# Editing a minibinder against a DUF1415 protein

The starting design is a 69-residue minibinder that rests two helices, a loop and its tail against a DUF1415 domain-containing protein from Gammaproteobacteria. All structures and binding outcomes here are computed, not measured in a laboratory.

The target: MLYHDPLISEHTMKWVRTFIINYTICPFAKGPVNKGTLRIITSDTPKKHQALKDLITEIQFLEANPAVETTLLIFARAFKDFFSYLDFISLAEQLIQNLNYEGIYQLATFHPDYYFADTSPDDVANYTNRSPYPMIHLLREDSLDKAIAAYGDTHTIPEKNIATMNELGLEKMKQLLASISIP

The starting binder: MKTLAEMLESEVLKGYVEDARKRGLSLSSPEDLRKYNNYLQRAPGITFYFELVNGEPVLRRGFNRAYEE

Co-folded model of the target and the binder:
């Protein structure tokens, strides 16, 4: 079931403003936040099967509400384990393909314990994708096309993000994420 | 007439190909392609990856499954 959780939404927006926007981790996040077109919604499901239904419900919401540019879909109870989160993401990507949403919607992935293949979990560069809660960022491909056109050299973003994470350092990043949940 | 997405694909492809070459990675090598795709994931929300289709690198958008390879 999708619902608005005031505390989770407050923590998530703090993370978006103080990390994602402040350090330009995703250069396209500032626009939707400033325009009020970023939707933050929470799923209360503990199970991956119902989480897929919640994803479909959110896609249907986006279809009906073109003024909402993008959604952060947060899982309050599911996917505490990073590998169960990855299993869900695999199913979610397959669902998008099977429902013919490829080329219309794209997913970006965030998790509190995110780490990339061939890295240590302690690699500070993993923090590009760490978040206060397990979540999916659901993007409209049309909006993304416009953002890419305006940005140009998107291939420079991974390098810039890695450099930013290395400059901030692991202790700073741990402190930043810990501070998100403090009122 | 090309869509915005098709026009961007051509320009974006050039940038990523040159970047991979700068890093000493061959997009025709499945091993190097996996490494490059993994590296590209550090751009949440603007994720591209390469797929080999009949031996040719094709630029794709979205979440790359390289973590599972």

The binder's first helix lies along the target's Asp145, Ala149, Thr154 and His155 and forms salt bridges with Glu159. Its second helix brings Tyr39 and Arg42 against the target's Pro158 and Ile162. In the loop that follows, Ala43, Pro44 and Ile46 meet a largely nonpolar surface that includes the target's Ile25, Pro27, Phe28, Phe110 and Ile157. Toward the tail, the binder's Phe63 and Tyr67 rest on the target's Ile89 and Leu86, respectively. Each trial edits the current lead and is compared with it.

1. Is F63Y+Y67R expected to increase affinity? Yes, an increase is predicted, and this becomes the current lead. The binder's Tyr63 packs on the target's Ile89, Glu93 and Thr109 just as phenylalanine did, and its hydroxyl may suit that partly polar patch. Arg67 gives up the tyrosine's contact with target Leu86 and only grazes Ala117 in this model. The contacts offer no clear reason for the gain.

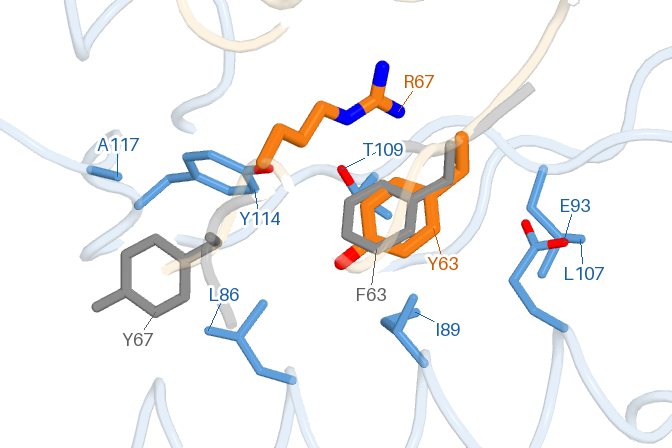
F63Y+Y67R near target Leu86, Ile89, Thr109 and Ala117, with old side chains gray, new ones orange and target residues blue. Only one of the repeated predictions is pictured each time, with dashes for its possible hydrogen bonds; the text follows the consensus of the predictions, so the two can differ.

2. Does predicted binding go down after L40R+P44F+Y63F? Yes, steeply, and the binder no longer has a reliable modelled position. Its Leu40 hardly met the target, and Phe63 merely restores the starting residue. Pro44, however, sat against the target's Ile25, Phe110, Thr128 and Asn129. Replacing that compact, rigid residue with a bulky ring is the likeliest cause, though it is not tested alone.

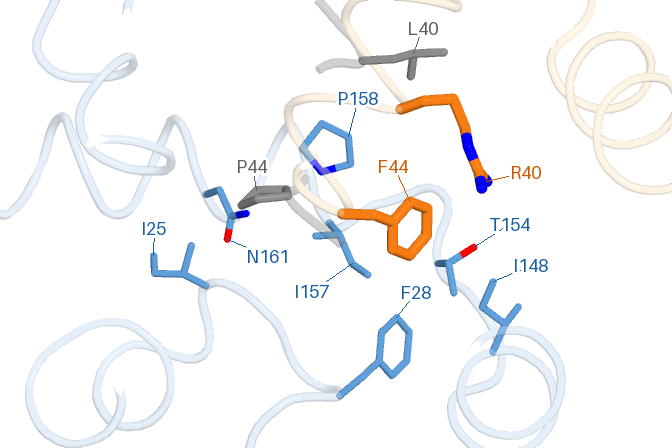
P44F and L40R, shown with target Ile25, Phe28, Ile157 and Pro158.

3. Does R42H+A66N+E69R leave affinity intact? It is actually predicted to rise, and all three edits join the current lead. At the end of the binder's second helix, His42 keeps the arginine's packing on target Phe116, Thr128, Pro158 and Ile162, retains the backbone hydrogen bond to Asn161, and adds Ala125. The binder's Arg69 now reaches target Phe83, and its Arg65 pairs with Glu102, while position 66 makes no lasting contact before or after. A snugger ring and a better-seated tail could both contribute.

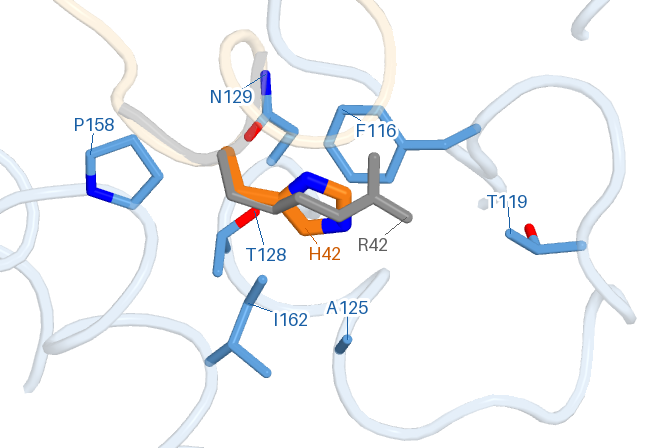
R42H among target Phe116, Ala125, Thr128, Pro158 and Ile162.

4. Would Y16W+A43G bind better or worse than the current lead? Far worse, by prediction. In the binder's first helix, Tyr16 hydrogen-bonds to target Thr154 and the backbone of His155. Tryptophan packs there and reaches Pro158, but makes none of those bonds. Gly43 meanwhile lacks the methyl group that rested on target Ile157 and Pro158, and may loosen the loop. Either loss could matter.

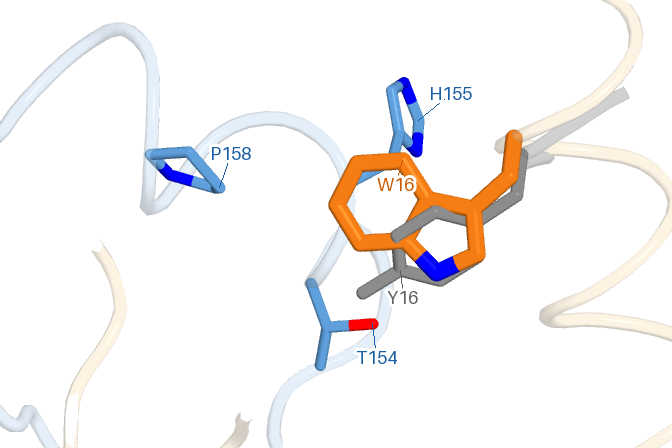
Y16W beside target Thr154, His155 and Pro158.

5. Is there any binding benefit from R34N+Y39F? Neither benefit nor harm is predicted, so the current lead stays. In the binder's second helix, Asn34 drops the salt bridge to target Asp118. Phe39 loses the hydrogen bond to the backbone of target Glu159 but still packs on Pro158, Glu159 and Ile162. Both polar contacts appear dispensable with the ring in place.

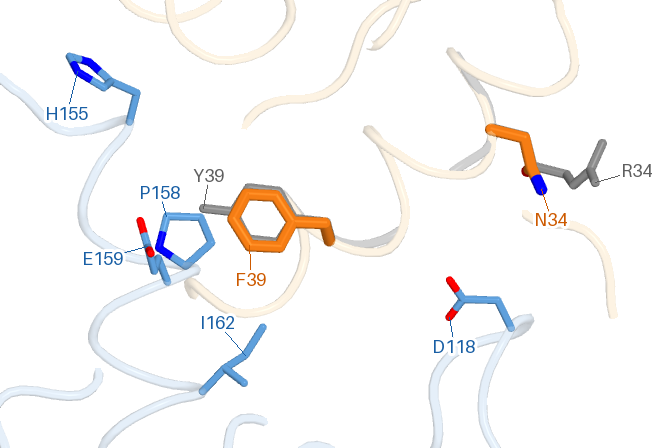
Y39F and R34N with target Asp118, Pro158, Glu159 and Ile162.

6. Should L40V+Y63M raise affinity? No, a decrease is expected. The binder's residue 40 only brushes target Pro158 in either form. Met63 keeps the contacts with target Ile89 and Thr109 and adds Leu86, but the binder's Arg67 slips off Phe82. A flexible chain may support this region less well than a flat ring.

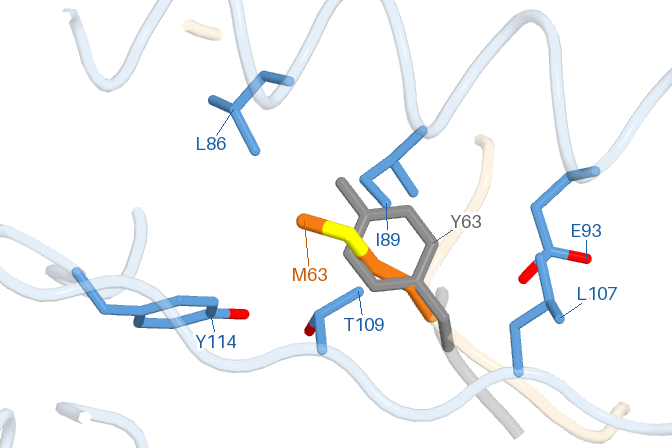
Y63M near target Leu86, Ile89 and Thr109.

7. After H42Y+Y63Q, does binding fall? Yes, it falls in the prediction. The binder's larger Tyr42 keeps most of the histidine's contacts but loses target Thr128. Gln63 gains a hydrogen bond to target Thr109 while leaving Ile89, perhaps a poor exchange for nonpolar packing. The binder's Asn38 also loses its bond to the backbone of target Ala117.

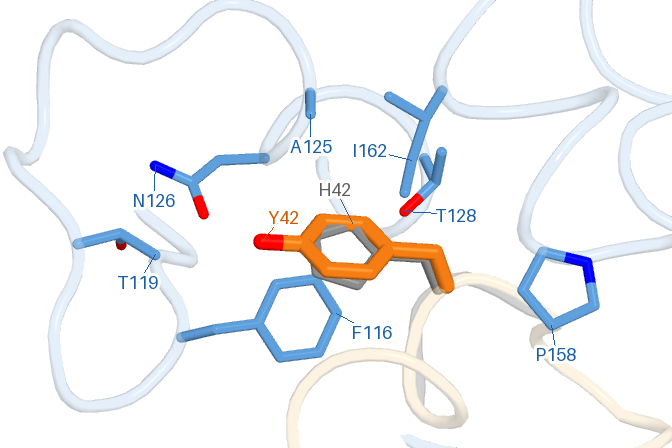
H42Y with target Phe116, Ala125, Thr128 and Ile162.

8. Is affinity preserved with R65Y+E68I? No, it is predicted to drop. In the binder's tail, Tyr65 forfeits the salt bridge to target Glu102 and finds no stable replacement. Ile68, like the glutamate before it, barely reaches the target. The binder's Arg67, which in the current lead lies on target Phe82 and Leu86, loses both, suggesting that the tail is less well seated.

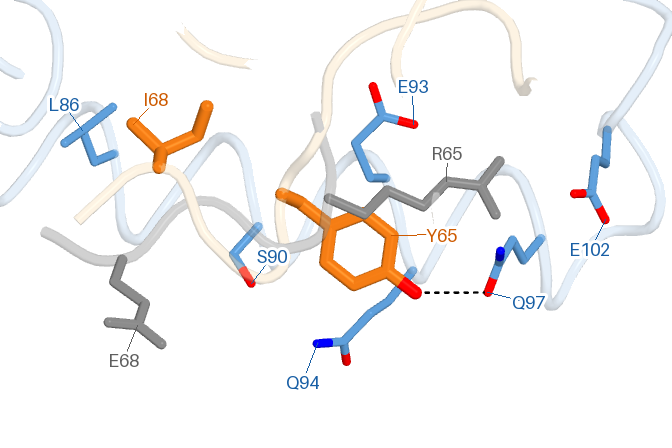
R65Y+E68I near target Leu86, Glu93 and Glu102.

9. Which way does Y16R+Y63L+R69K move binding? The variant is predicted to bind worse. The binder's Arg16 keeps a hydrogen bond to target Thr154 but loses the tyrosine's bonds to the target backbone. Leu63 stays on target Thr109 and trades Ile89 for Glu93 and Leu107, while Lys69 holds Phe83 and adds Tyr115. The two lost tyrosines look more costly than the conservative tail edit.

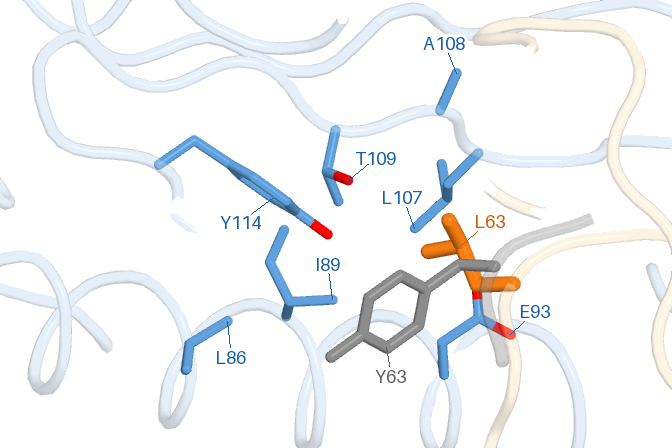
Y63L among target Ile89, Glu93, Leu107 and Thr109.

10. Does binding gain anything from R34K+G45Y? No, the pair is a predicted liability. The binder's Lys34 loses the bridge to target Asp118, a loss tolerated in trial 5, so suspicion falls on the loop. There Gly45 made only glancing contact, whereas tyrosine packs on target Ile25, Cys26, Pro27 and Phe28 and bonds to the backbone of Ile25. The binder's Pro44 comes off that same isoleucine, so the new ring may be displacing its neighbors.

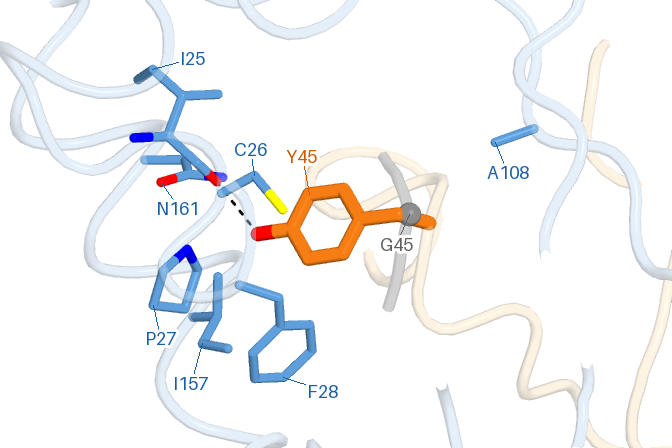
G45Y against target Ile25, Cys26, Pro27 and Phe28.

11. Is F48W+R65Y+E68R expected to strengthen binding? No, it is expected to weaken it. On the binder's first strand, Trp48 packs on target Ile148, which phenylalanine only skimmed. Tyr65 abandons target Glu102 for Phe82, Leu86 and the stretch from Tyr114 to Ala117, and Arg68 just touches Asp118. The binder's Leu8, however, lifts off target Asp145 and Ala149. The new packing may come at the expense of the first helix's fit.

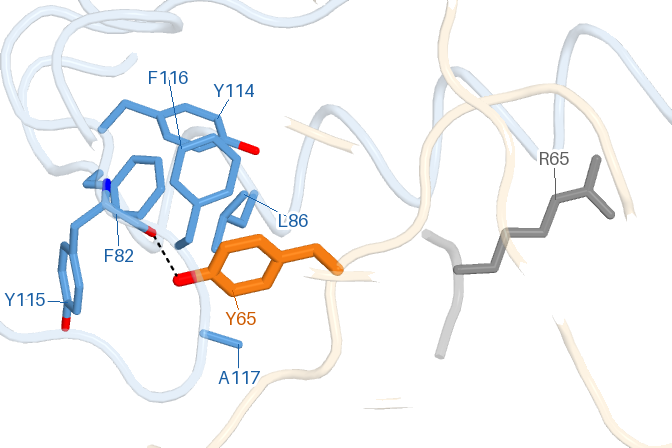
R65Y with target Phe82, Leu86, Tyr115 and Phe116, the old binder laid onto the new pose.

12. Does binding decline with I46N+R69I? Yes, a decline is predicted. The binder's Ile46 covered target Pro27, Phe28, Thr154 and Ile157, and asparagine keeps only Phe28 and Thr154. Ile69 still packs on target Phe83. A polar amide on a mostly greasy patch is the more plausible problem.

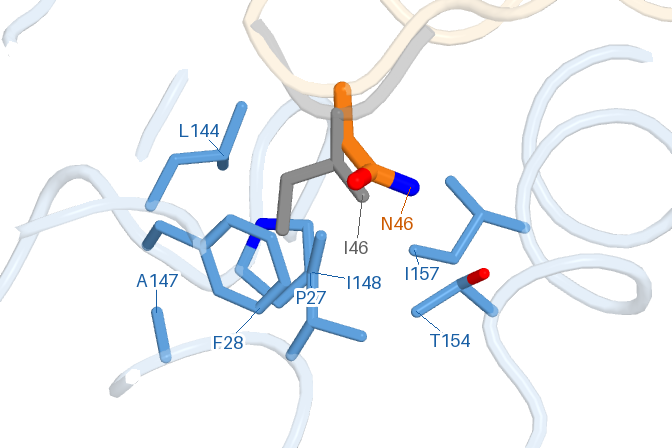
I46N beside target Pro27, Phe28, Thr154 and Ile157.

13. Does affinity hold up under Y39N+G45E+E68H? No, it drops in the model. Without a ring, the binder's Asn39 barely reaches target Pro158 and Ile162. Glu45 bonds to the backbone of target Phe28 but puts a charge beside Cys26 and Leu139, and the binder's Ile46 leaves Pro27. His68 gains packing around target Phe82 and hydrogen bonds to Tyr114 and Tyr115, evidently not enough to compensate.

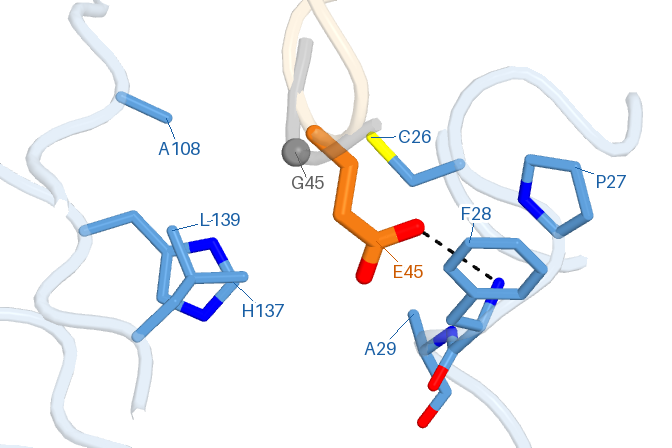
G45E near target Cys26, Phe28 and Leu139.

14. Would D19S+L33V+Y39F bind more tightly or more weakly? Neither, as predicted binding is about the same, and the edits are not kept. The binder's Ser19 largely lets go of target His155, its Arg23 loses the bridge to Glu159, and position 33 remains without steady contact. Phe39 again preserves the packing on target Pro158 and Ile162, which suggests the ring matters more than the hydroxyl.

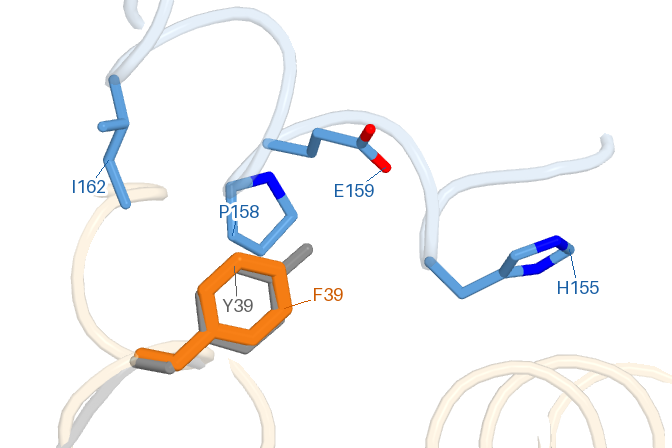
Y39F with target Pro158, Glu159 and Ile162.

15. Is there any advantage in Y63S+R67Y? None, and binding is predicted to suffer. The binder's Ser63 is too short to pack on target Ile89 and Thr109. In the current lead, Arg67 lies across target Phe82, Leu86, Phe116 and Ala117 and bonds to the backbone of Tyr115, whereas tyrosine keeps only Leu86. The binder's Arg65 also parts from target Glu102, so the tail seems to loosen broadly.

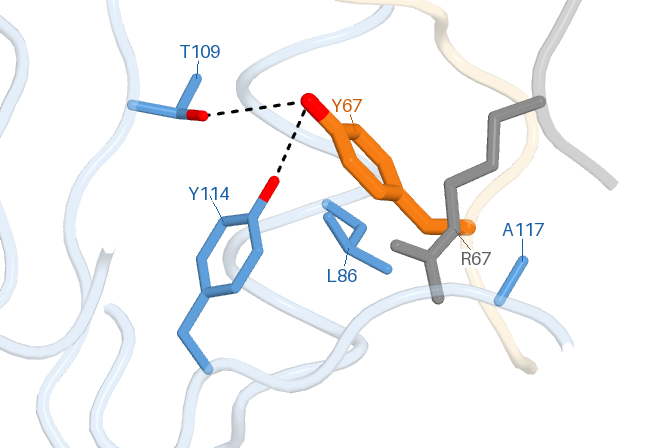
R67Y near target Leu86, Tyr114 and Ala117, the old binder laid onto the new pose.

16. Should affinity rise with N38S+A43F+R67Y? No, a large decrease is expected. The binder's Ser38 bonds to target Asp118 instead of the Ala117 backbone, and Tyr67 retains only Phe116. Phe43 extends onto target Cys26, Pro27 and Phe28, while the binder's Pro44 loses Asn129 and its Ile46 loses Pro27. With trial 4, this hints that alanine is about the size position 43 accommodates, though neither trial isolates it.

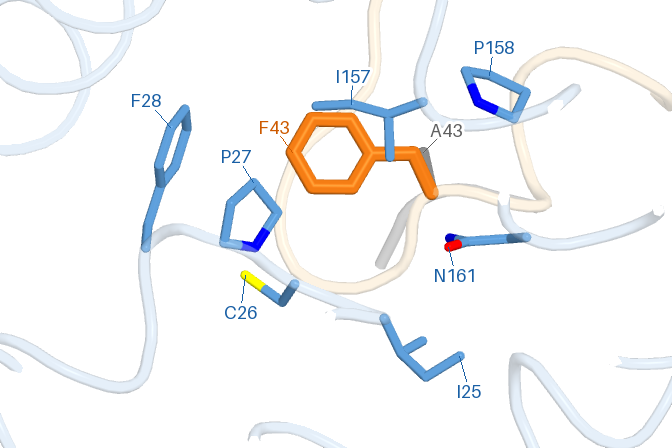
A43F among target Cys26, Pro27, Phe28, Ile157 and Pro158.

17. Does Y39F+G45A+E68G bring binding down? Yes, according to the prediction. The binder's Phe39 packs as it did in two neutral trials, which points to the other edits. Ala45 touches target Leu139, but the neighboring Pro44 loses Asn129. Gly68 makes a backbone hydrogen bond with target Tyr115 as the binder's Arg67 loses its own bond there and leaves Phe82. Either the loop or the tail could be responsible.

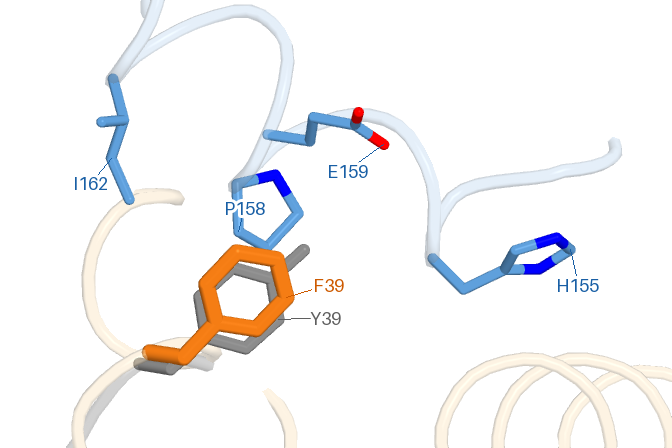
Y39F alongside target His155, Pro158, Glu159 and Ile162.

18. Does H42D+G45L leave affinity unchanged? No, predicted affinity drops sharply. The binder's Asp42 keeps the backbone bond to target Asn161 but loses Ala125 and Thr128, and sets a negative charge among nonpolar side chains. Leu45 presses on target Cys26, His137 and Leu139, while the binder's Tyr16 and Asn38 lose their bonds to the target backbone. A poorly solvated charge and a crowded loop may both be at work.

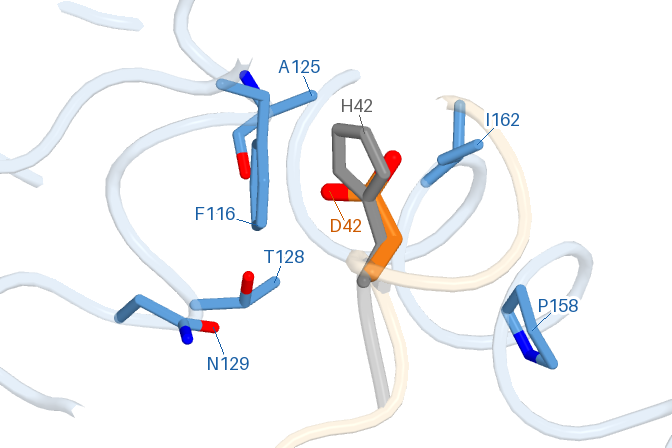
H42D among target Phe116, Ala125, Thr128, Pro158 and Ile162.

The best design overall comes from trial 3 and carries R42H+F63Y+A66N+Y67R+E69R. It is predicted to bind better than the start, and its interface is modelled with confidence.

The final binder: MKTLAEMLESEVLKGYVEDARKRGLSLSSPEDLRKYNNYLQHAPGITFYFELVNGEPVLRRGYNRNRER

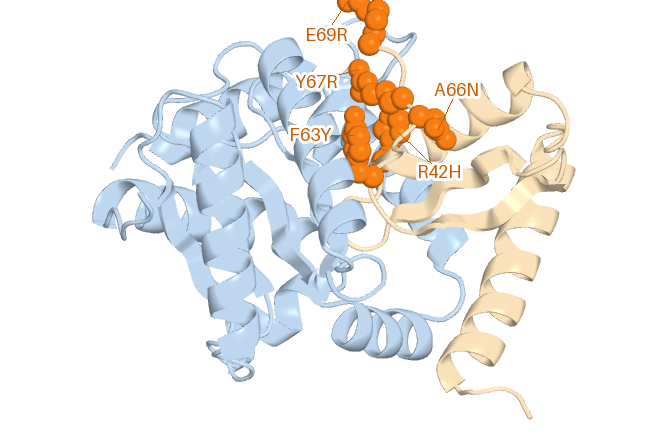
The whole final complex, with the target pale blue, the binder pale orange and side chains that differ from the start as orange spheres.

So what does this target want? Every trial combines edits, so the preferences at single positions are inferences. At the center, the predictions favor a compact binder loop of Ala43, Pro44, Gly45 and Ile46 against the target's nonpolar surface around Ile25, Pro27, Phe28 and Ile157. Every variant that alters this loop fares worse, even when the new side chain adds contacts.

On the binder's helices, they favor tyrosine at 16 for hydrogen bonds to target Thr154 and His155, an aromatic ring at 39 over Pro158 and Ile162, and histidine at 42 between Phe116, Ala125 and Thr128. The binder's Asp19, Arg34 and Tyr39 hydroxyl look expendable.

Toward the tail, they favor tyrosine at 63 on target Ile89 and Thr109, and arginines at 65, 67 and 69 to pair with Glu102, lie across Phe82 and Leu86, and reach Phe83. The changes to avoid are added bulk at binder positions 43 to 45, glycine at 43, a polar residue at 46, an acid at 42, and loss of the rings at 39 and 63.